Target, General stress protein 26 from Zhongshania (possibly one domain of it): MNDMPGPDTMTLCEEIRAHLAARKLAVLATQSDGQPHASLMAFTPVDDIKRLVFATYRKTRKYESIIQGGRAALLIGSGIEPFEQQRAGLIVTAHGNVFAAPINSAQSMLKSHIQRHPEFEEFFSSPECALIVMEISDYQLVTSTEEVRWCNLDSI

Starting binder, a 77-residue minibinder: QEVTEEEVKEVLKAISGGESPETLAALLAAVRELAKKYPGKSLLQALRQIAKQSKDPDEKEFVYVAMSEVRAMAANQ

Folding the sequences together gives this model.
Amino acid sequence: MNDMPGPDTMTLCEEIRAHLAARKLAVLATQSDGQPHASLMAFTPVDDIKRLVFATYRKTRKYESIIQGGRAALLIGSGIEPFEQQRAGLIVTAHGNVFAAPINSAQSMLKSHIQRHPEFEEFFSSPECALIVMEISDYQLVTSTEEVRWCNLDSI
Amino acid sequence: QEVTEEEVKEVLKAISGGESPETLAALLAAVRELAKKYPGKSLLQALRQIAKQSKDPDEKEFVYVAMSEVRAMAANQ
Repeated sequence: MNDMPGPDTMTLCEEIRAHLAARKLAVLATQSDGQPHASLMAFTPVDDIKRLVFATYRKTRKYESIIQGGRAALLIGSGIEPFEQQRAGLIVTAHGNVFAAPINSAQSMLKSHIQRHPEFEEFFSSPECALIVMEISDYQLVTSTEEVRWCNLDSI
Repeated sequence: QEVTEEEVKEVLKAISGGESPETLAALLAAVRELAKKYPGKSLLQALRQIAKQSKDPDEKEFVYVAMSEVRAMAANQ
């Protein structure tokens, strides 16, 4: 039973934290009326690993899916190129609820995102931009040996 | 060695496609190859101009993601 938290939950959170800190891009999976959609996203962990934030324009398919669907997954794997060396084959998938945050009430998260991705400061000068917050339900870790571990944030 | 906006647009256009996983992988790989070939500031400058000029929000958004990747690669050198 690899889907239950074990005595190494703190080690697992440390692994997730390190993986997220080492990567800046991910694949976002959303859906609208059953139609899946995938896109590349720059993301930023906030509130330790409990939230991930990213930016999109309101006039995009992914924004429409977020508003309608309310749930998403973020795939944070080893890079597509082999030179991404963090434990080759390690893939972290985040699952959670997504919503658009009003910019005025999300300034600390916005600041964190711009600190990590400075080019997005200009992005947020547009009135068409949205800051998306993903409240994480769980992380799935898959290693190169196909071992699967789960971190449910209700237990950390 | 400098890259032009036209060269960047042509590379991205040559990999054209929707939002399929294969297209996303090809686009990311192409961005990384451009960054290796043009390590100076001209690539970021070209990407920034493309973002400013684009009327397609999906293209604009991708270009900001591309700029983030290029900056990350430069920081690791």

The site spans strands bearing the target's Leu25, Leu40, Thr56 and Tyr57, nearby loops, and the stretch from His117 to Phe123. The binder meets it mainly through helix 2 (Leu24 to Arg32) and helix 4 (Pro57 to Arg71). All structures and outcomes here are computed predictions, not measurements. Each step mutates the best design so far, called the parent, and is compared with it.

## Step 1: position 25

Mutating alanine 25 to glutamate leaves predicted binding about the same. The alanine in helix 2 packs against the target's Ile80, whereas the glutamate finds no steady partner, so this small contact appears dispensable. The parent is retained.

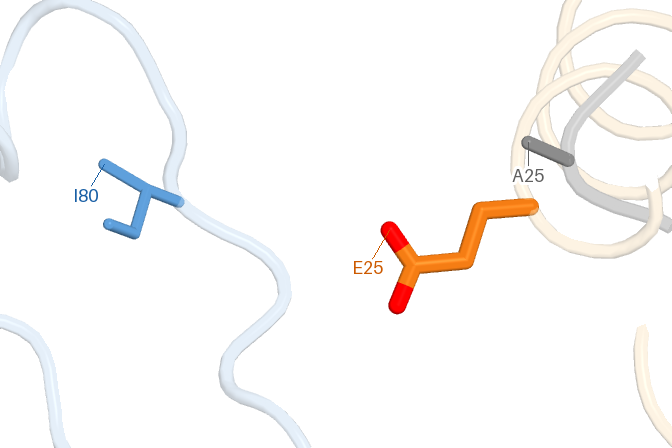
Alanine 25 to glutamate beside the target's Ile80, with the old side chain gray, the new one orange and target residues blue. The close-ups each come from a single predicted structure, whose polar contacts are dashed; a bond that most other predictions lack is treated as absent in the text.

## Step 2: position 48

With arginine 48 to lysine, the modelled interaction is essentially unchanged. The arginine in helix 3 only grazes the target's Glu122. Lysine keeps the charge without a lasting contact, and the mutation is not kept.

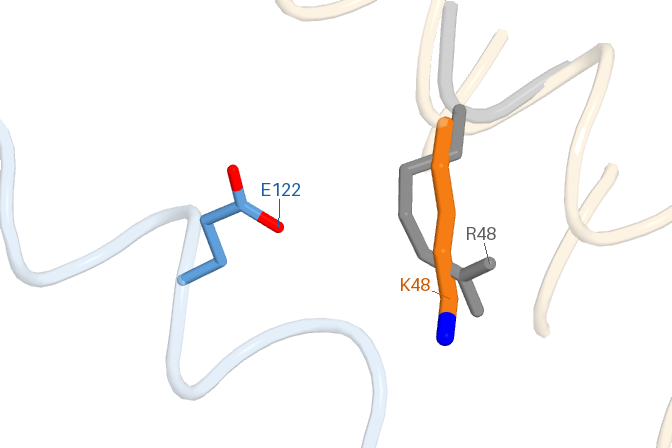
Arginine 48 to lysine near the target's Glu122.

## Step 3: positions 28, 33 and 64

Leucine 28 to methionine, glutamate 33 to aspartate and tyrosine 64 to alanine together give a large predicted loss. In helix 4, Tyr64 lies against the target's Glu119, Phe120, Glu122 and Phe123, but alanine reaches only the phenylalanines. Met28 keeps the target's Leu25 while losing Leu40 and Ile80, and neither residue at 33 engages the target. Removing the ring is a plausible cause, though it is not tested alone. The parent stays.

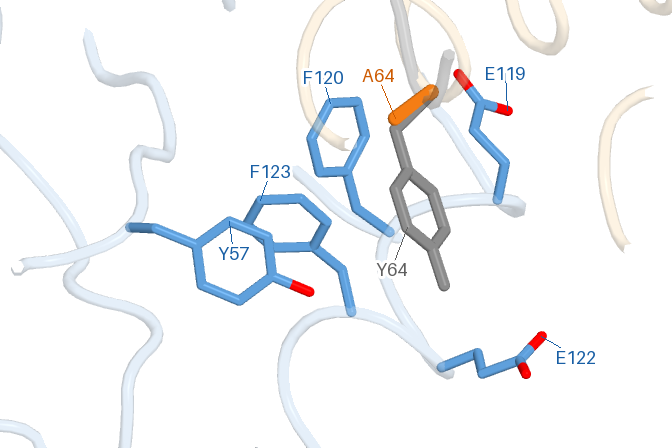
Tyrosine 64 to alanine, with the target's Tyr57, Glu119, Phe120, Glu122 and Phe123.

## Step 4: position 65

The design with valine 65 to tyrosine is predicted to bind worse. Tyrosine keeps valine's contacts with the target's Leu25, Leu40 and Met41, adds Ala42 and Phe120, and hydrogen bonds to the Ala42 backbone. However, the binder's Tyr64 and Met67 lose the target's Glu119, and Ser68 loses its hydrogen bond to the target's His117. The bulkier ring may displace the rest of helix 4, and valine is retained.

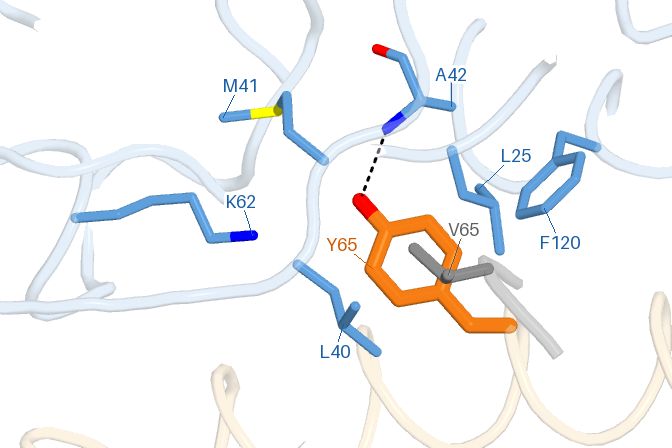
Valine 65 to tyrosine among the target's Leu25, Leu40, Met41, Ala42 and Phe120.

## Step 5: positions 32, 48 and 65

Combining arginine 32 to leucine, arginine 48 to isoleucine and valine 65 to alanine makes binding far less likely, by the model. No reliable pose emerges, so the new contacts are unknown. The mutations remove positive charges near the target's Glu81 and Glu122 and shrink a side chain on its hydrophobic strands. Any of these could contribute, and none is kept.

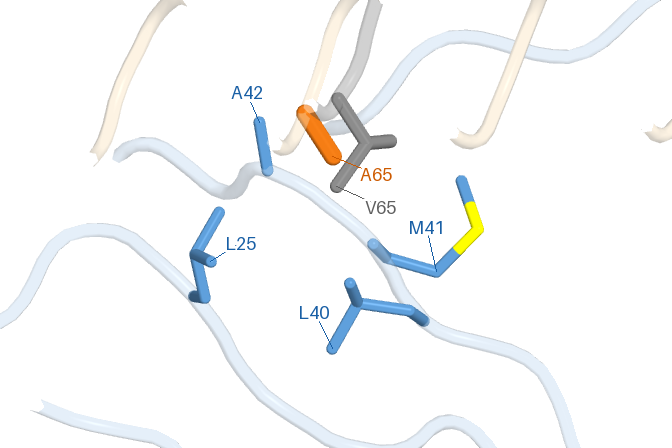
Valine 65 to alanine, with the target's Leu25, Leu40, Met41 and Ala42.

## Step 6: positions 19, 62 and 64

The modelled interface deteriorates with glutamate 19 to valine, phenylalanine 62 to tryptophan and tyrosine 64 to methionine. Val19, in a loop, loses glutamate's hydrogen bond to the target's His37. Trp62, like phenylalanine, only brushes the target's Leu40. Met64 keeps the target's Phe120 and Phe123 and gains Tyr57, but gives up Glu119 and Glu122. The effects cannot be separated, and the parent stands.

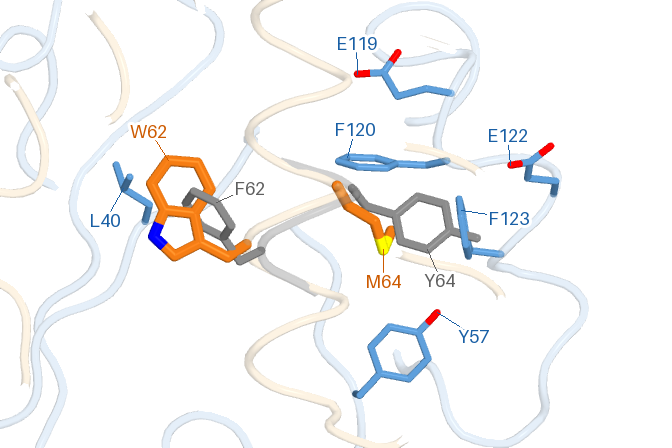
Tyrosine 64 to methionine and phenylalanine 62 to tryptophan, with the target's Leu40, Tyr57, Phe120 and Phe123.

## Step 7: positions 19, 25 and 62

Glutamate 19 to arginine, alanine 25 to valine and phenylalanine 62 to methionine produce a predicted loss. Arg19 trades the hydrogen bond to the target's His37 for a faint touch on Ala38, while Val25 and Met62 hold no steady contact. The binder's Leu24 and Val65 also lose the target's Ser39 and Met41, respectively, suggesting a looser fit along that strand. The set is discarded.

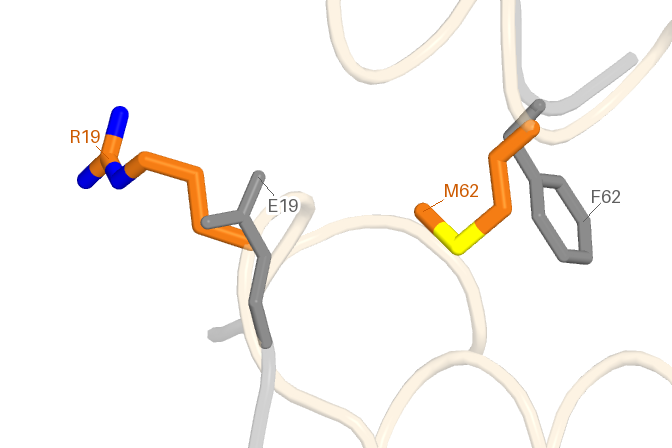
Glutamate 19 to arginine and phenylalanine 62 to methionine, with the old binder laid onto the new pose and no target residue near enough to draw.

## Step 8: positions 19, 61 and 71

After glutamate 19 to methionine, glutamate 61 to aspartate and arginine 71 to methionine, the modelled interaction gets much weaker. The binder can no longer be placed with confidence. In the parent, Glu61 hydrogen bonds to the target's Thr56 and Tyr57 backbone and forms a salt bridge with Lys62, a network the shorter aspartate may not reach. Methionines also cannot reproduce Arg71's salt bridge to the target's Glu119 or Glu19's bond to its His37. The parent is retained.

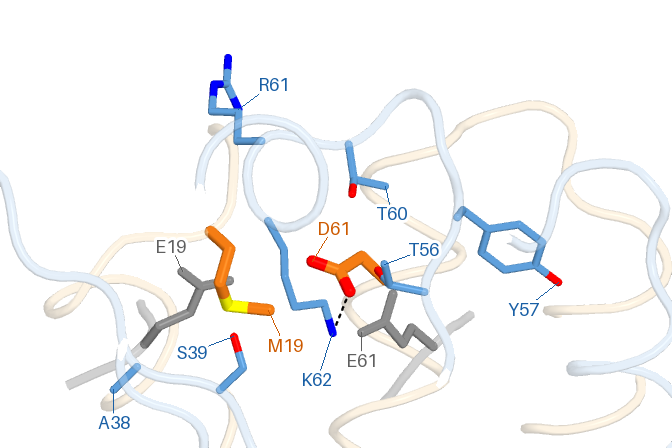
Glutamate 61 to aspartate and glutamate 19 to methionine, with the target's Ala38, Ser39, Thr56, Tyr57 and Lys62.

## Step 9: position 68

The design with serine 68 to valine is predicted to bind better. Serine in helix 4 hydrogen bonds to the target's His117. Valine gives up that bond and instead nestles among the target's Lys24, Leu25, His117 and Phe120. This largely nonpolar pocket seems better served by a small branched hydrocarbon than by a hydroxyl. The variant becomes the parent.

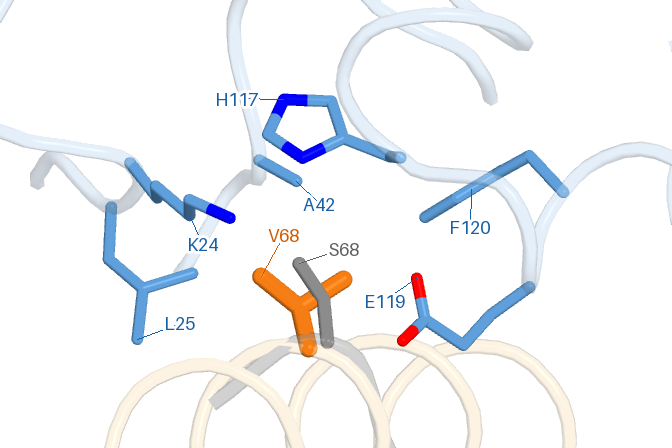
Serine 68 to valine among the target's Lys24, Leu25, His117 and Phe120.

## Step 10: position 25

Alanine 25 to valine makes no appreciable difference to predicted binding. In this parent the alanine just skims the target's Gly79, while valine rests on Ile80. As in step 1, contact from this position seems to matter little, and alanine stays.

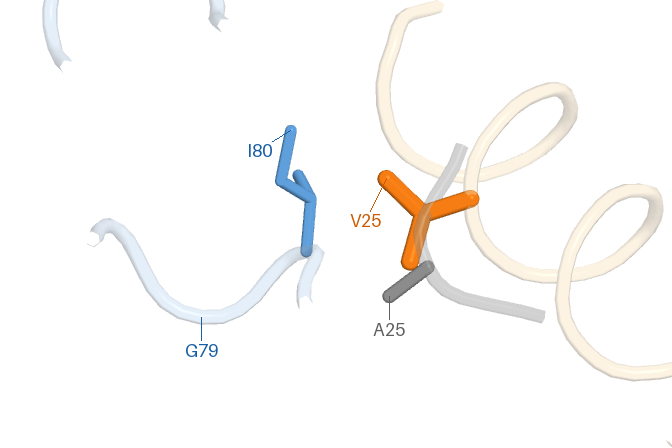
Alanine 25 to valine beside the target's Gly79 and Ile80.

## Step 11: positions 19, 28 and 32

With glutamate 19 to aspartate, leucine 28 to tryptophan and arginine 32 to threonine, the binder is less likely to bind, by the model. Asp19 hydrogen bonds to the target's His37, replacing this parent's salt bridge to Arg61. Trp28 leaves the target's Leu25 and Ile80 for Glu81 and Pro82. Thr32 loses arginine's hold on the target's Ile80 backbone and Pro82. Helix 2 may sit less well against this loop, but no mutation is isolated and none is kept.

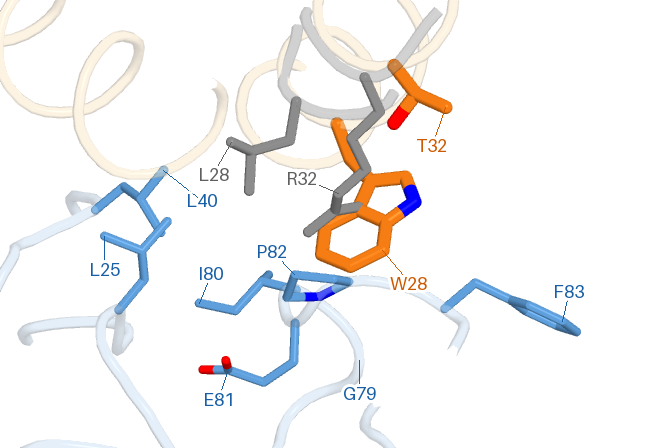
Leucine 28 to tryptophan and arginine 32 to threonine, with the target's Leu25, Leu40 and Gly79 to Phe83.

## Step 12: position 69

Glutamate 69 to tyrosine brings a predicted loss. The ring keeps the target's Leu25 and adds Pro82, and the binder's Met73 and Asn76 also reach that loop. Meanwhile the binder's Glu19, Leu28 and Pro57 lose the target's Arg61, Leu25 and Thr60, respectively. The new packing may pull the binder away from more useful contacts, and the parent stands.

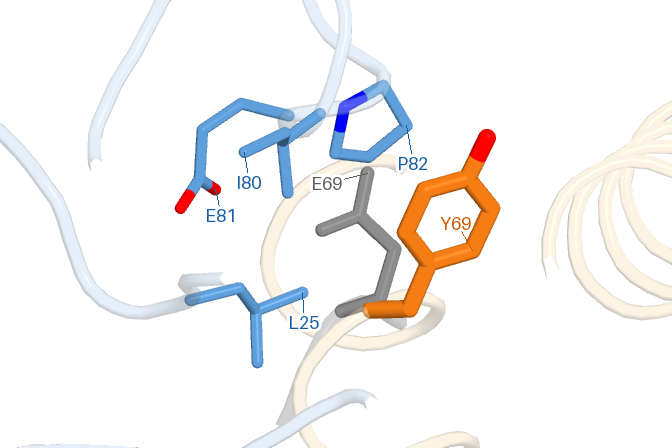
Glutamate 69 to tyrosine, with the target's Leu25, Ile80, Glu81 and Pro82.

## Step 13: position 67

The modelled interaction gets weaker with methionine 67 to histidine. Both residues lie against the target's Glu119, but the binder's Arg71 loses its packing there, and Pro57 loses the target's Thr60. A new salt bridge from the binder's Arg48 to the target's Glu122 does not compensate. The rigid ring may fit less easily beside Arg71, and methionine is retained.

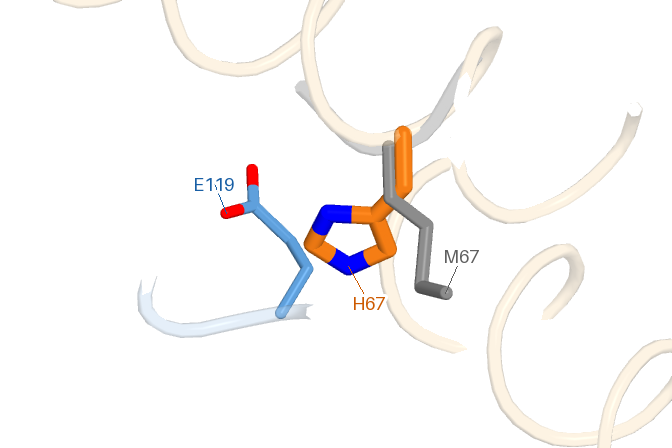
Methionine 67 to histidine against the target's Glu119.

## Step 14: position 72

Mutating alanine 72 to leucine gives a design predicted to bind worse. Alanine in helix 4 grazes the target's Lys24, and leucine grazes Pro82 instead. These marginal contacts do not explain the result. The parent stays.

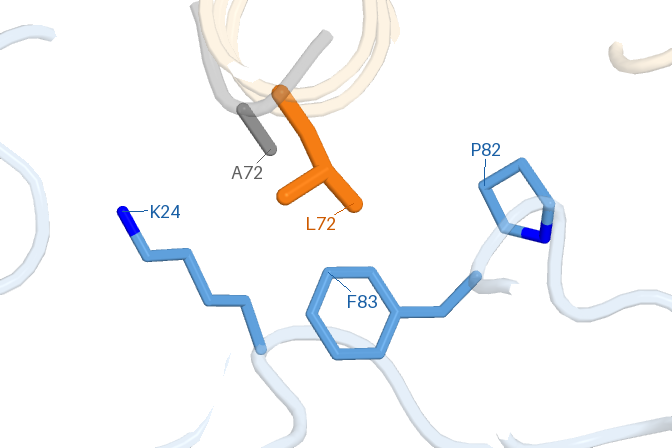
Alanine 72 to leucine near the target's Lys24, Pro82 and Phe83.

## Step 15: positions 24, 32 and 71

Leucine 24 to valine, arginine 32 to phenylalanine and arginine 71 to tyrosine cause a large predicted loss. No dependable pose is found. The parent's Leu24 covers the target's Ser39 and Leu40, its Arg32 bonds to the Ile80 backbone, and its Arg71 pairs with Glu119. A shorter side chain and uncharged rings could compromise all of these, so the cause is unresolved. The set is dropped.

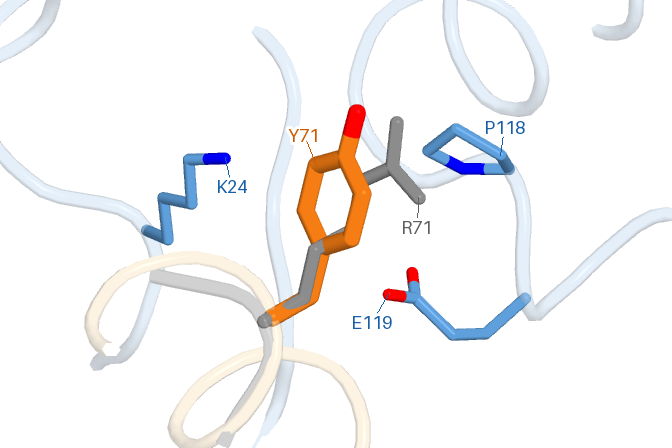
Arginine 71 to tyrosine, with the variant laid onto the earlier design's pose near the target's Lys24, Pro118 and Glu119.

## Step 16: position 60

With lysine 60 to leucine, the modelled interface deteriorates. Both side chains pack from helix 4 against the target's Tyr57, so the contacts offer no explanation. Lysine's charge or reach may suit the aromatic ring better, and it is retained.

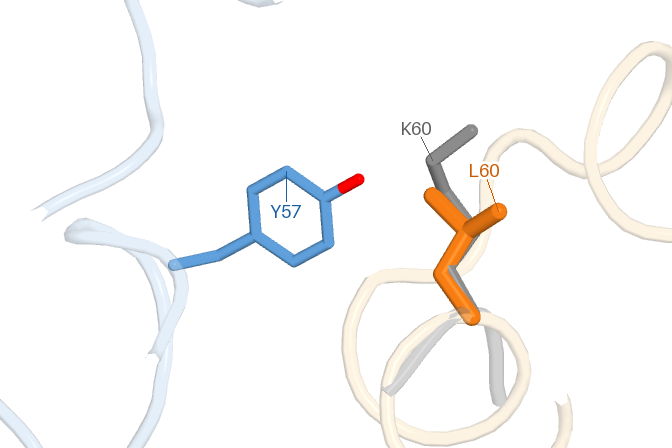
Lysine 60 to leucine against the target's Tyr57.

## Step 17: position 28

Predicted binding holds about level with leucine 28 to methionine. Methionine gives up the target's Leu25 and Ile80 and only brushes Leu40. This tolerance points toward Tyr64 as the source of the loss in step 3, although the parent there differs. Leucine stays.

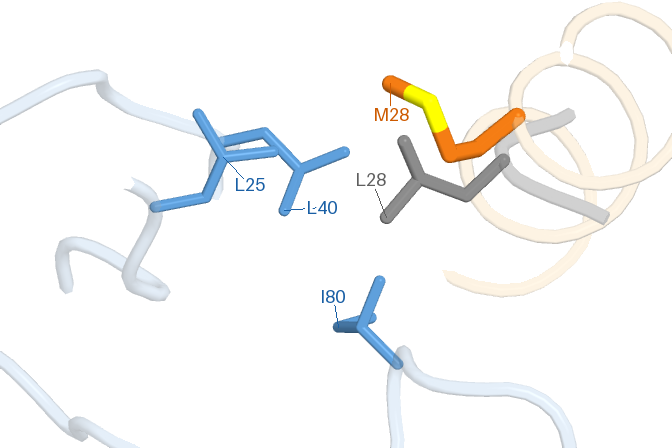
Leucine 28 to methionine, with the target's Leu25, Leu40 and Ile80.

## Step 18: positions 27, 57 and 73

Leucine 27 to phenylalanine, proline 57 to leucine and methionine 73 to glutamate together give a predicted gain. Phe27 in helix 2 reaches the target's Leu40, which leucine does not steadily touch. Leu57 keeps the target's Tyr57 and Lys59 but loses Thr60, and position 73 remains out of contact. The binder's Glu19 exchanges its salt bridge with the target's Arg61 for packing on Ser39 and a hydrogen bond to the Leu40 backbone. Fuller coverage of that strand may be responsible, but no single mutation can be credited. All three pass into the new parent.

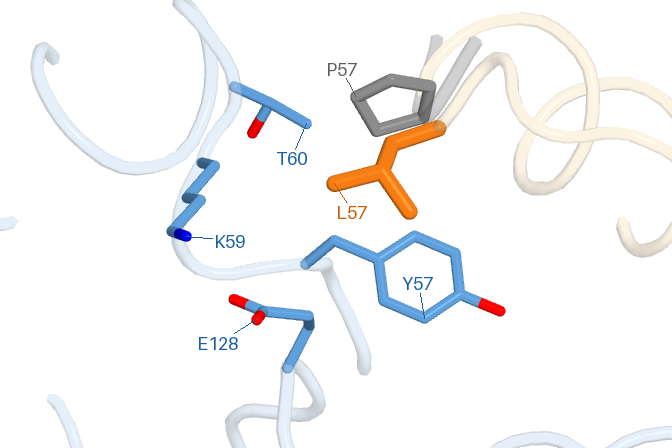
Proline 57 to leucine, with the target's Tyr57, Lys59, Thr60 and Glu128.

## Step 19: positions 19, 27 and 72

The design with glutamate 19 to isoleucine, phenylalanine 27 to methionine and alanine 72 to aspartate is predicted to bind far worse. Ile19 and Met27 both lose the target's Leu40, and Ile19 also loses Ser39. Asp72, like alanine, only grazes the target's Lys24. Elsewhere the binder's Arg32, Arg48 and Tyr64 lose contacts with the target's Glu81, Glu122 and Phe123 backbone, respectively, suggesting a wider shift. The parent is retained.

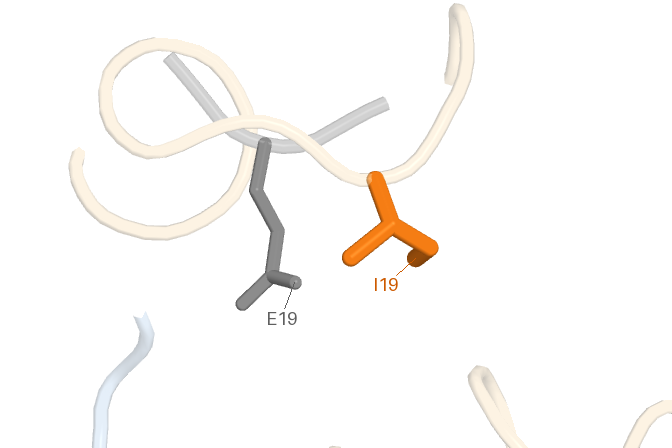
Glutamate 19 to isoleucine, with the old binder laid onto the new pose and no target residue near enough to draw.

## The final design

The best design is that of step 18, carrying serine 68 to valine, leucine 27 to phenylalanine, proline 57 to leucine and methionine 73 to glutamate. It is predicted to bind far better than the starting binder, and its interface is modelled with confidence.

Final sequence: QEVTEEEVKEVLKAISGGESPETLAAFLAAVRELAKKYPGKSLLQALRQIAKQSKDLDEKEFVYVAMVEVRAEAANQ

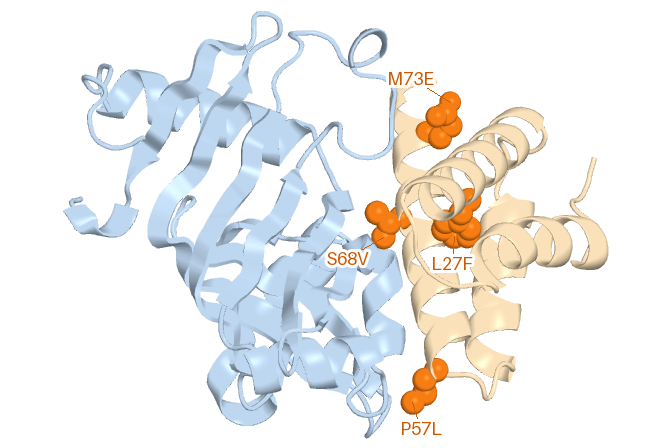
The whole final complex, with the target pale blue, the binder pale orange and side chains that differ from the start as orange spheres.

## What the predictions favor

The predictions favor a snug hydrophobic center over the target's Leu25, Leu40 and Phe120. The clearest evidence supports valine over serine at binder position 68 and valine over tyrosine at 65. The binder's Leu24, Phe27 and Leu28 cover the target's Leu40, with methionine tolerated at 28, and Tyr64 lies across the target's Phe120 and Phe123.

Around this center, the favored design uses long, charged side chains. The binder's Glu61 engages the target's Thr56, Tyr57 and Lys62, and Glu19 bonds to the target's Leu40 backbone. The binder's Arg32, Arg48 and Arg71 pair with the target's Glu81, Glu122 and Glu119, respectively. Support for these residues, as for Leu24, Phe27 and Tyr64, comes from contacts and combined mutations, and lysine at 48 is neutral in the starting design. Single mutations support keeping Lys60, Met67, Glu69 and Ala72, while position 25 is permissive.

The predictions disfavor tyrosine at 65 or 69, histidine at 67, leucine at 60 or 72, and removing several charged contacts at once. Added bulk seems unhelpful when its new contacts come at the expense of existing ones.